User: What chemical problem does this site on the HTH domain-containing protein from Enterococcus pose for a nanobody?

Reply: It mixes exposed strand backbone, which offers hydrogen bonds, with aromatic side chains and acidic patches. A binder has to cover the greasy parts without leaving buried polar groups unpaired. All structures and binding outcomes discussed here are computed, not measured.

User: These are the sequences.

Target: MEKISLLLIRALSEQDGFMTTKEIAAKVGVSTKTVRRYVEKINQSQSLYGCVIQGKKGSGLFLQIINHELFQRSLENTPQEDFVTQIIEYFVQEDEYIKSELLCERLFISQSKLSQELKKLRRILSHYNLSIQTKPYYGMKLCGSEFDLRRFMASNYLQKTHLKQLHQLLEWQQFF

Starting nanobody: EVQLVESGGGLVQAGGSLRLSCVASGIDISDKRLAWYRQPPGNERDWVATITGSSTYYADSVKGRFTVSRDNAKNTLYLQMNSLEPEDTATYYCWDNRRRIWGQGTLVTVSS

How do they meet?

Reply: Numbering runs sequentially along each chain, not by an antibody scheme. The binder's framework residues Y37, E44 and W47 lie along the target's Q64 to R73. Its CDR1 and CDR2 loops cover target D16, F18 and the strands carrying K56 and F62, while CDR3 reaches target S13, D16 and H68. Edits are always to the binder, and each step is compared with the parent, the best design so far.

User: Is there any binding benefit from S54D+S55Y+N97R?

Reply: None. It is a large predicted liability, with no reliable pose. In the parent, CDR2's S54 grazes target K56 and S55 hydrogen-bonds to it, while CDR3's N97 bonds to target D16. The new charges look complementary, but larger side chains may not fit. The three effects cannot be separated.

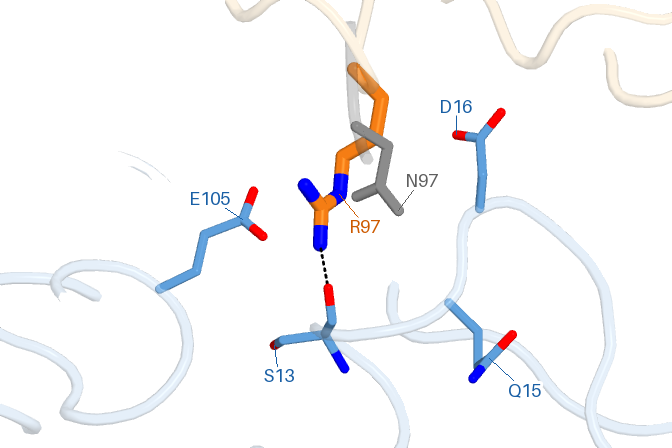
N97R near target S13, Q15 and D16, with the old side chain gray, the new one orange and the target's residues blue. These views use one predicted model apiece and draw its polar contacts as dashes; the text goes by what most predictions agree on, which may be fewer bonds.

User: After R33A+Y57Q+R100K, does the binder attach better?

Reply: No, it is predicted to attach far less well, and its placement is uncertain. The parent's R33, in CDR1, bonds to the target backbone at Q15, D16 and L63. Y57, in CDR2, rests on target F62, and R100, in CDR3, bonds to the backbone of target S13. Disturbing all three loops together probably removes too much support.

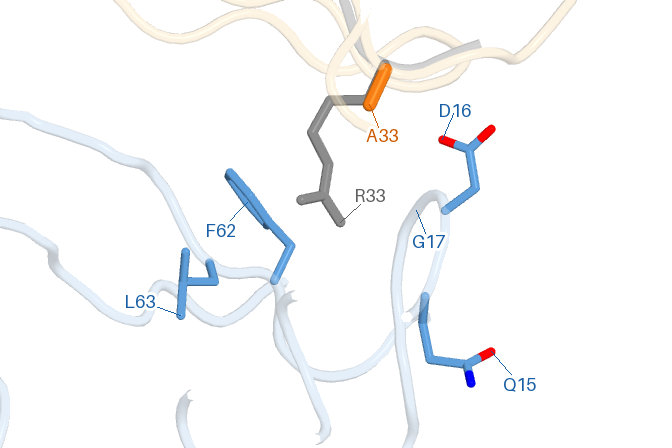
R33A beside target Q15, D16, F62 and L63.

User: Does R33Q+T50R+Y57F make the association less stable?

Reply: Yes, far less stable in the prediction, with no dependable pose. CDR2's small T50, which bonds to target Q64, becomes long and charged, while Y57 loses its hydroxyl and R33 its charge. Crowding near target Q64 is plausible, but no edit is isolated.

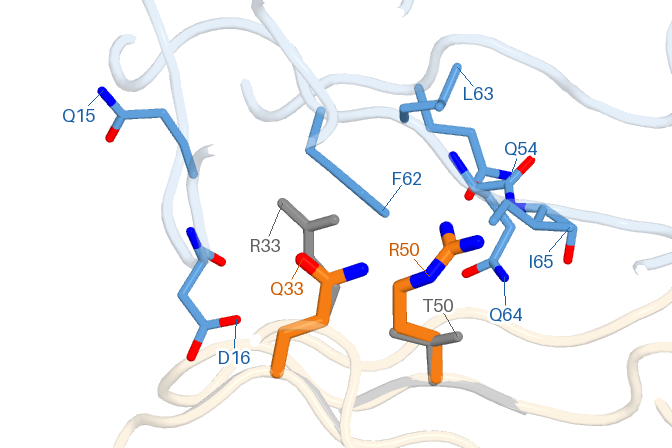
R33Q and T50R by target D16, F62 and Q64, with the variant laid onto the parent's pose.

User: If Y57I were built, would it beat the parent at binding?

Reply: Probably not; it is predicted to fall far short. Isoleucine still touches target F62 but cannot make tyrosine's hydrogen bond to the backbone of target G55. The binder's R33 and R98 also lose contacts with target D16. Hydrophobicity alone seems insufficient here: the ring's shape, its hydroxyl or both may help seat the binder.

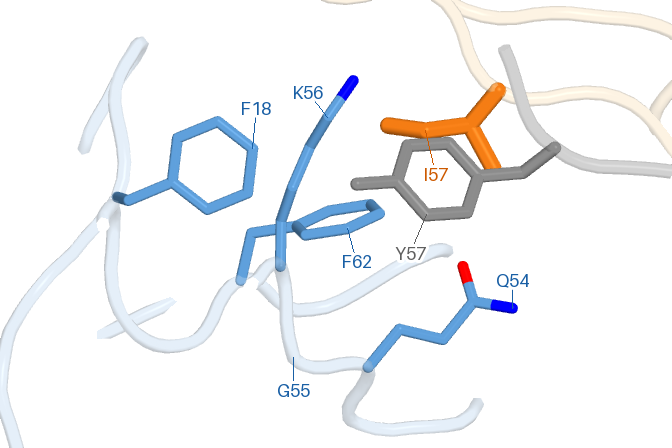
Y57I beside target G55 and F62.

User: Does binding gain anything from N97Y?

Reply: No, it is a predicted liability. Tyrosine trades asparagine's bond to target D16 for bonds to target Q64 and the I65 backbone, and lies against I65. Meanwhile the binder's Y37 loses its bonds to target Q64 and H68, and its D96 comes near the like-charged target D16. The bulky ring may disrupt more than it adds.

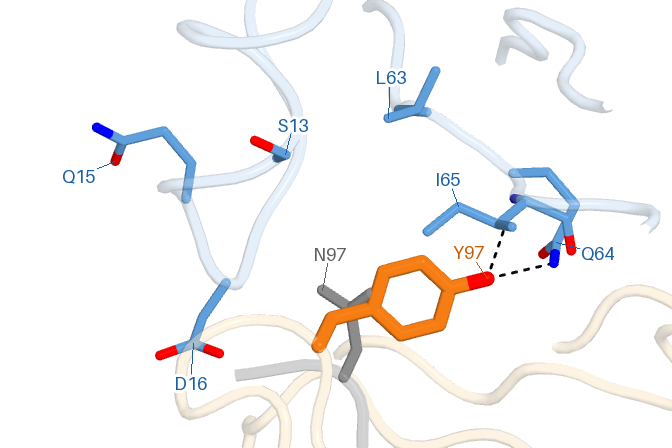
N97Y among target D16, Q64 and I65.

User: Is attachment better after R33Q+T52I+R98K?

Reply: Yes, it is predicted to attach better, and this becomes the parent. In CDR2, T52 bonded to the backbone of target D16 and touched F18; isoleucine instead nestles against target G17, F18 and F62. Q33 keeps a bond to the target's L63 backbone and binds D16 through its own backbone. In CDR3, K98 stays against target D16 without arginine's backbone bond. Better coverage of the aromatic patch is a reasonable explanation, though the edits share the credit.

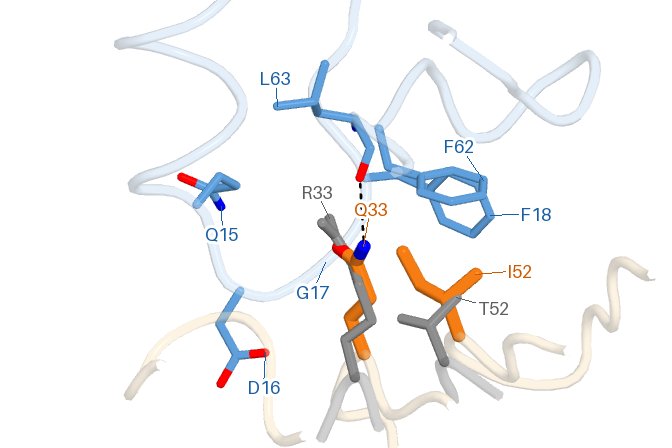
R33Q and T52I by target D16, G17, F18, F62 and L63.

User: Is the complex less stable with K32Y+T50K+R100K?

Reply: Yes, much less, by prediction, and no trustworthy pose emerges. In the parent, CDR1's K32 leans on target D16, T50 bonds to target Q64, and R100 bonds to target S13 and E105. Lysine may be too long for position 50 and a poor copy of arginine's bonding pattern at 100, but neither is tested alone.

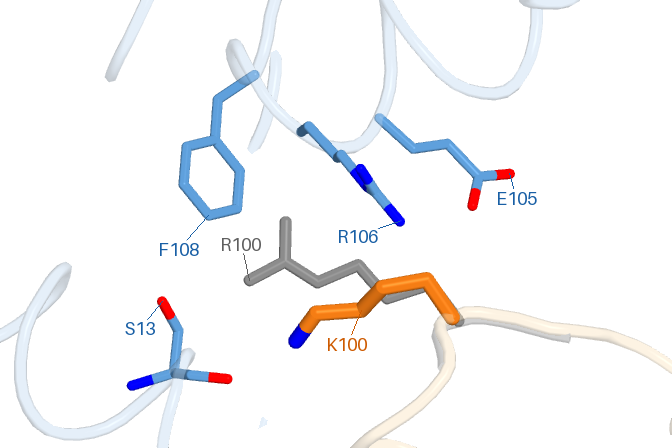
R100K near target S13, E105 and F108, with the variant laid onto the parent's pose.

User: Would an R100F variant outbind the parent?

Reply: Probably not; it is expected to fall short. Arginine bonds to target S13 and the E105 backbone and lies against F108. Phenylalanine keeps only a nonpolar contact with target E105. In this parent, the polar tip apparently supplies something a ring cannot.

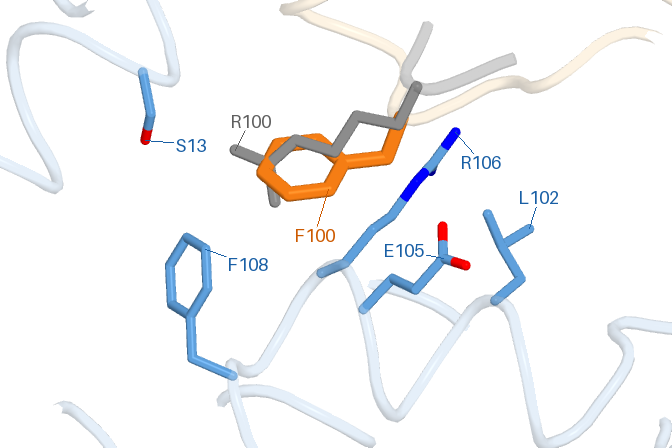
R100F near target S13, E105 and F108.

User: Any benefit from I52S+N97D+R99P?

Reply: None. The predicted cost is large, and the pose is unresolved. Serine removes the bulk that I52 sets against target F18 and F62. CDR3's N97 and R99 only brush the target, but the edits add an acid and remove a positive charge near target D16, and proline constrains the loop. Any of these could contribute.

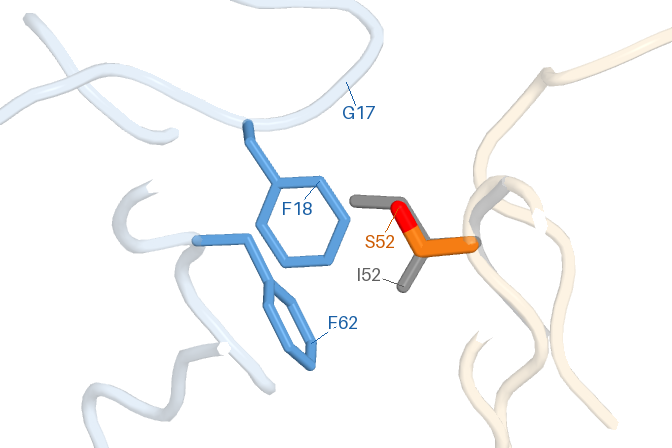
I52S by target G17, F18 and F62, with the variant laid onto the parent's pose.

User: Does the binder hold on better after T50G?

Reply: No, it is modelled as holding far less well. Threonine bonds to target Q64, whereas glycine makes no lasting contact. The binder's Y37 also loses its bonds to target Q64 and H68, and Q33 its bond to target D16. This small side chain seems to steady a wider network.

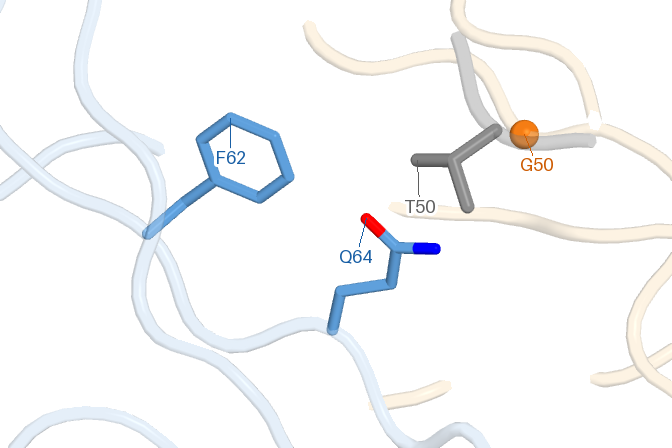
T50G beside target F62 and Q64.

User: Does T50V destabilize the association?

Reply: Yes, it is predicted to be less stable, though the drop is smaller than with glycine. Valine has nearly threonine's shape and touches target F62 and Q64, but has no hydroxyl to bond with Q64. Together, these two steps suggest that both filling the space and making the hydrogen bond matter.

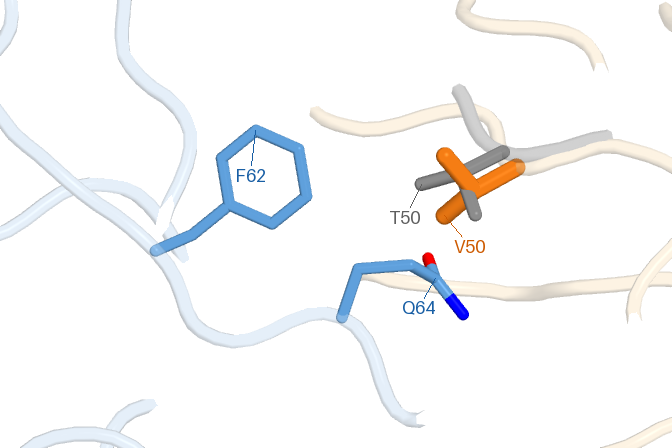
T50V beside target F62 and Q64.

User: Built with I52W+S55N+N97F, would the binder beat the parent?

Reply: Probably not; the prediction puts it far behind, without a credible pose. Tryptophan may overfill the space I52 occupies by target F18 and F62, asparagine may disturb S55's bond to target K56, and phenylalanine adds bulk where N97 skims target S13 and Q15. Which matters most is unknown.

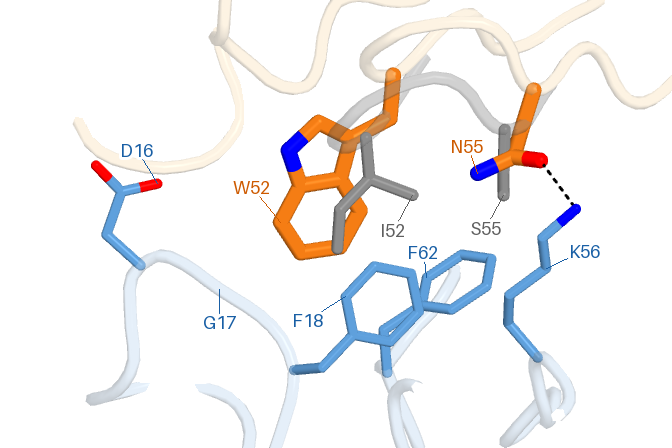
I52W and S55N near target F18, K56 and F62.

User: Does I52Q+Y57M+R100D bring any binding benefit?

Reply: No, it is a severe predicted liability, and the binder finds no settled position. I52 and Y57 both cover target F62 in the parent; one turns polar and the other loses its ring. Position 100 also turns negative near the acidic target E105. Poorer packing and repulsion could both be involved.

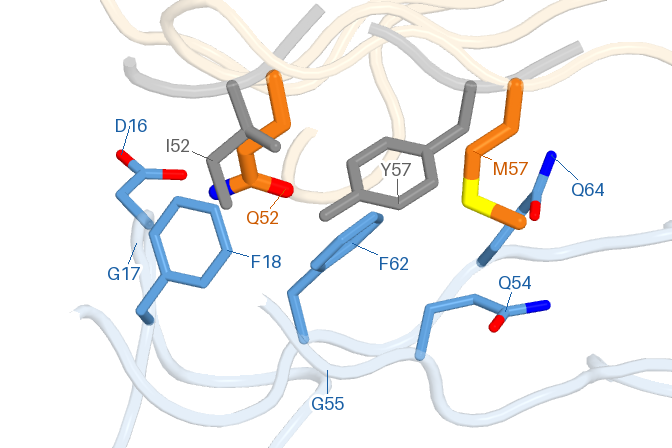
Y57M and I52Q around target F18, G55 and F62.

User: After N97Q, does it attach better than before?

Reply: Yes, attachment is predicted to improve, and this is the new parent. Asparagine only skims target S13 and Q15, while glutamine, one methylene longer, hydrogen-bonds to the backbone of target L63. The framework contacts shift too: the binder's R45 engages target H68 and E69 as Y37 lets go of H68. A slim amide seems to reach the strand more comfortably than tyrosine's ring.

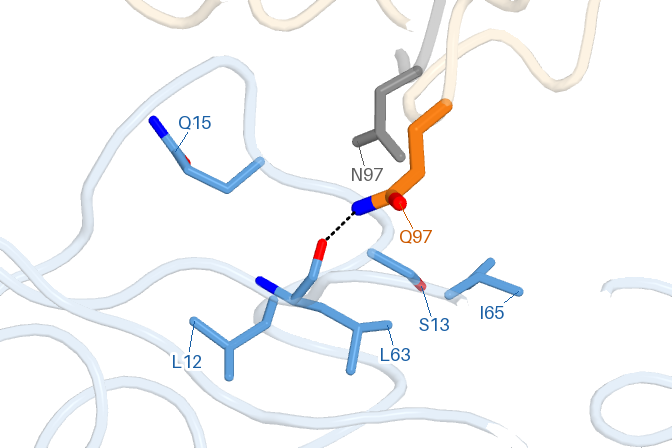
N97Q among target S13, Q15 and L63.

User: Does Q33L make the association less stable?

Reply: No, predicted stability is about the same, so the parent keeps Q33. Leucine gives up the bond to the target's L63 backbone but lies against D16 and F62, and its own backbone still bonds to target D16. Elsewhere, the binder's Y57 regains its bond to target G55, while R45 loses contacts with target H68 and E69. The gains and losses appear to cancel.

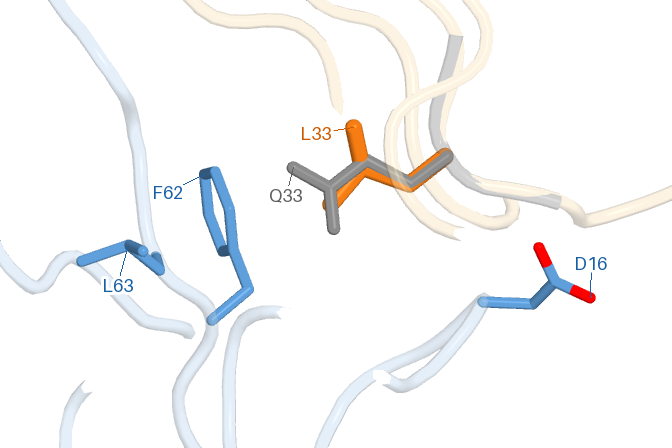
Q33L by target D16, F62 and L63, with the parent laid onto the new pose.

User: Would I52F+S54F+Y57F bind better than the parent?

Reply: Probably not; it is computed to fall well short. F52 touches target G17 and F18 but loses isoleucine's contact with F62. The binder's F54 finds no steady partner, and F57 stays on target F62. Farther off, Y37 loses target Q64 and R45 loses target H68. The reshaped CDR2 may shift the whole binder, though no single edit can be blamed.

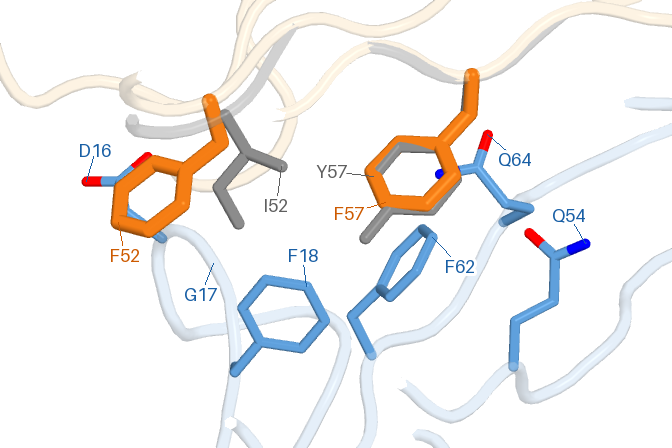
I52F and Y57F near target G17, F18 and F62, with the parent laid onto the new pose.

User: Is there a benefit from S54Y+Q97V+K98E?

Reply: None; predicted binding suffers greatly, and no pose is convincing. Valine cannot make Q97's bond to the backbone of target L63. K98 lies against target E14, Q15 and D16, where glutamate would probably be repelled. Tyrosine also adds bulk near target K56. These effects remain entangled.

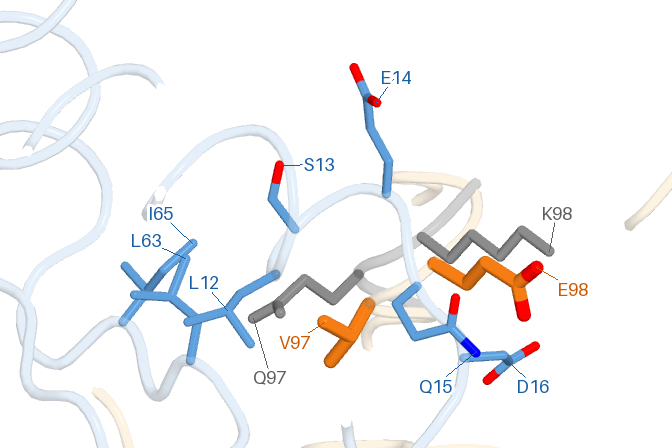
Q97V and K98E by target E14, D16 and L63, with the variant laid onto the parent's pose.

User: Does the binder attach better with I52S+K98R+R100F?

Reply: No, it is expected to attach far less well. R98 gains a salt bridge with target D16 but sits near the like-charged target R106. F100 touches target H68, E105 and F108, whereas arginine in this parent merely grazes target Q72. S52 keeps target F62 but loses G17 and F18, and the binder's Y37 and E44 lose bonds to target Q64 and N67. The losses seem to outweigh the added contacts.

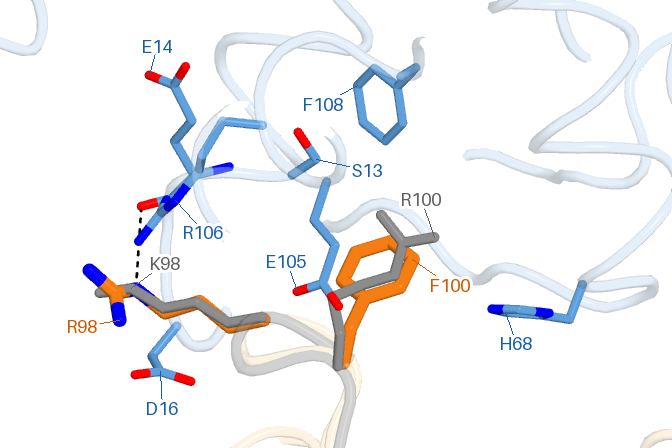
K98R and R100F near target D16, H68, E105 and F108, with the parent laid onto the new pose.

User: Which design comes out best overall?

Reply: The one carrying R33Q+T52I+N97Q+R98K. It is predicted to bind far better than the start, with a confidently modelled interface.

Final nanobody: EVQLVESGGGLVQAGGSLRLSCVASGIDISDKQLAWYRQPPGNERDWVATIIGSSTYYADSVKGRFTVSRDNAKNTLYLQMNSLEPEDTATYYCWDQKRRIWGQGTLVTVSS

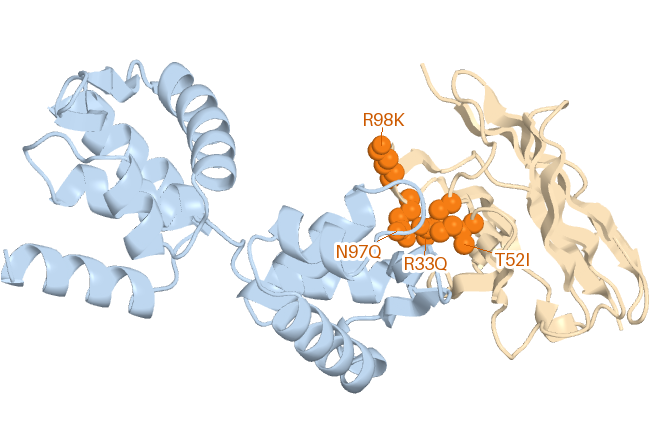
The whole final complex, with the target pale blue, the binder pale orange and the side chains that differ from the start as orange spheres.

User: So what does this target want from a binder?

Reply: The predictions favor a small hydroxyl side chain at binder position 50, bonding to target Q64, and a slim amide at 97 that reaches the target's L63 backbone. Over target F18 and F62, they favor tyrosine at 57 and, on evidence from combined edits, a medium-sized hydrophobe such as isoleucine at 52. Position 33 accepts glutamine or leucine.

In the best model, the binder's K32, K98 and R99 set positive side chains around target D16, and S55 bonds to target K56. Arginine beats phenylalanine at 100 in the one direct comparison, although it contacts little in the final pose. The unedited framework carries much of the rest: Y37 and W47 along target Q64 to I66, and E44, R45 and D46 against target N67 to R73.

The predictions argue against glycine or valine at 50, isoleucine at 57 and tyrosine at 97. Less directly, they discourage long charged residues at 50, extra bulk in CDR2 and new acids in CDR3. They favor modest edits that add a contact while keeping the bonds to target Q64 intact.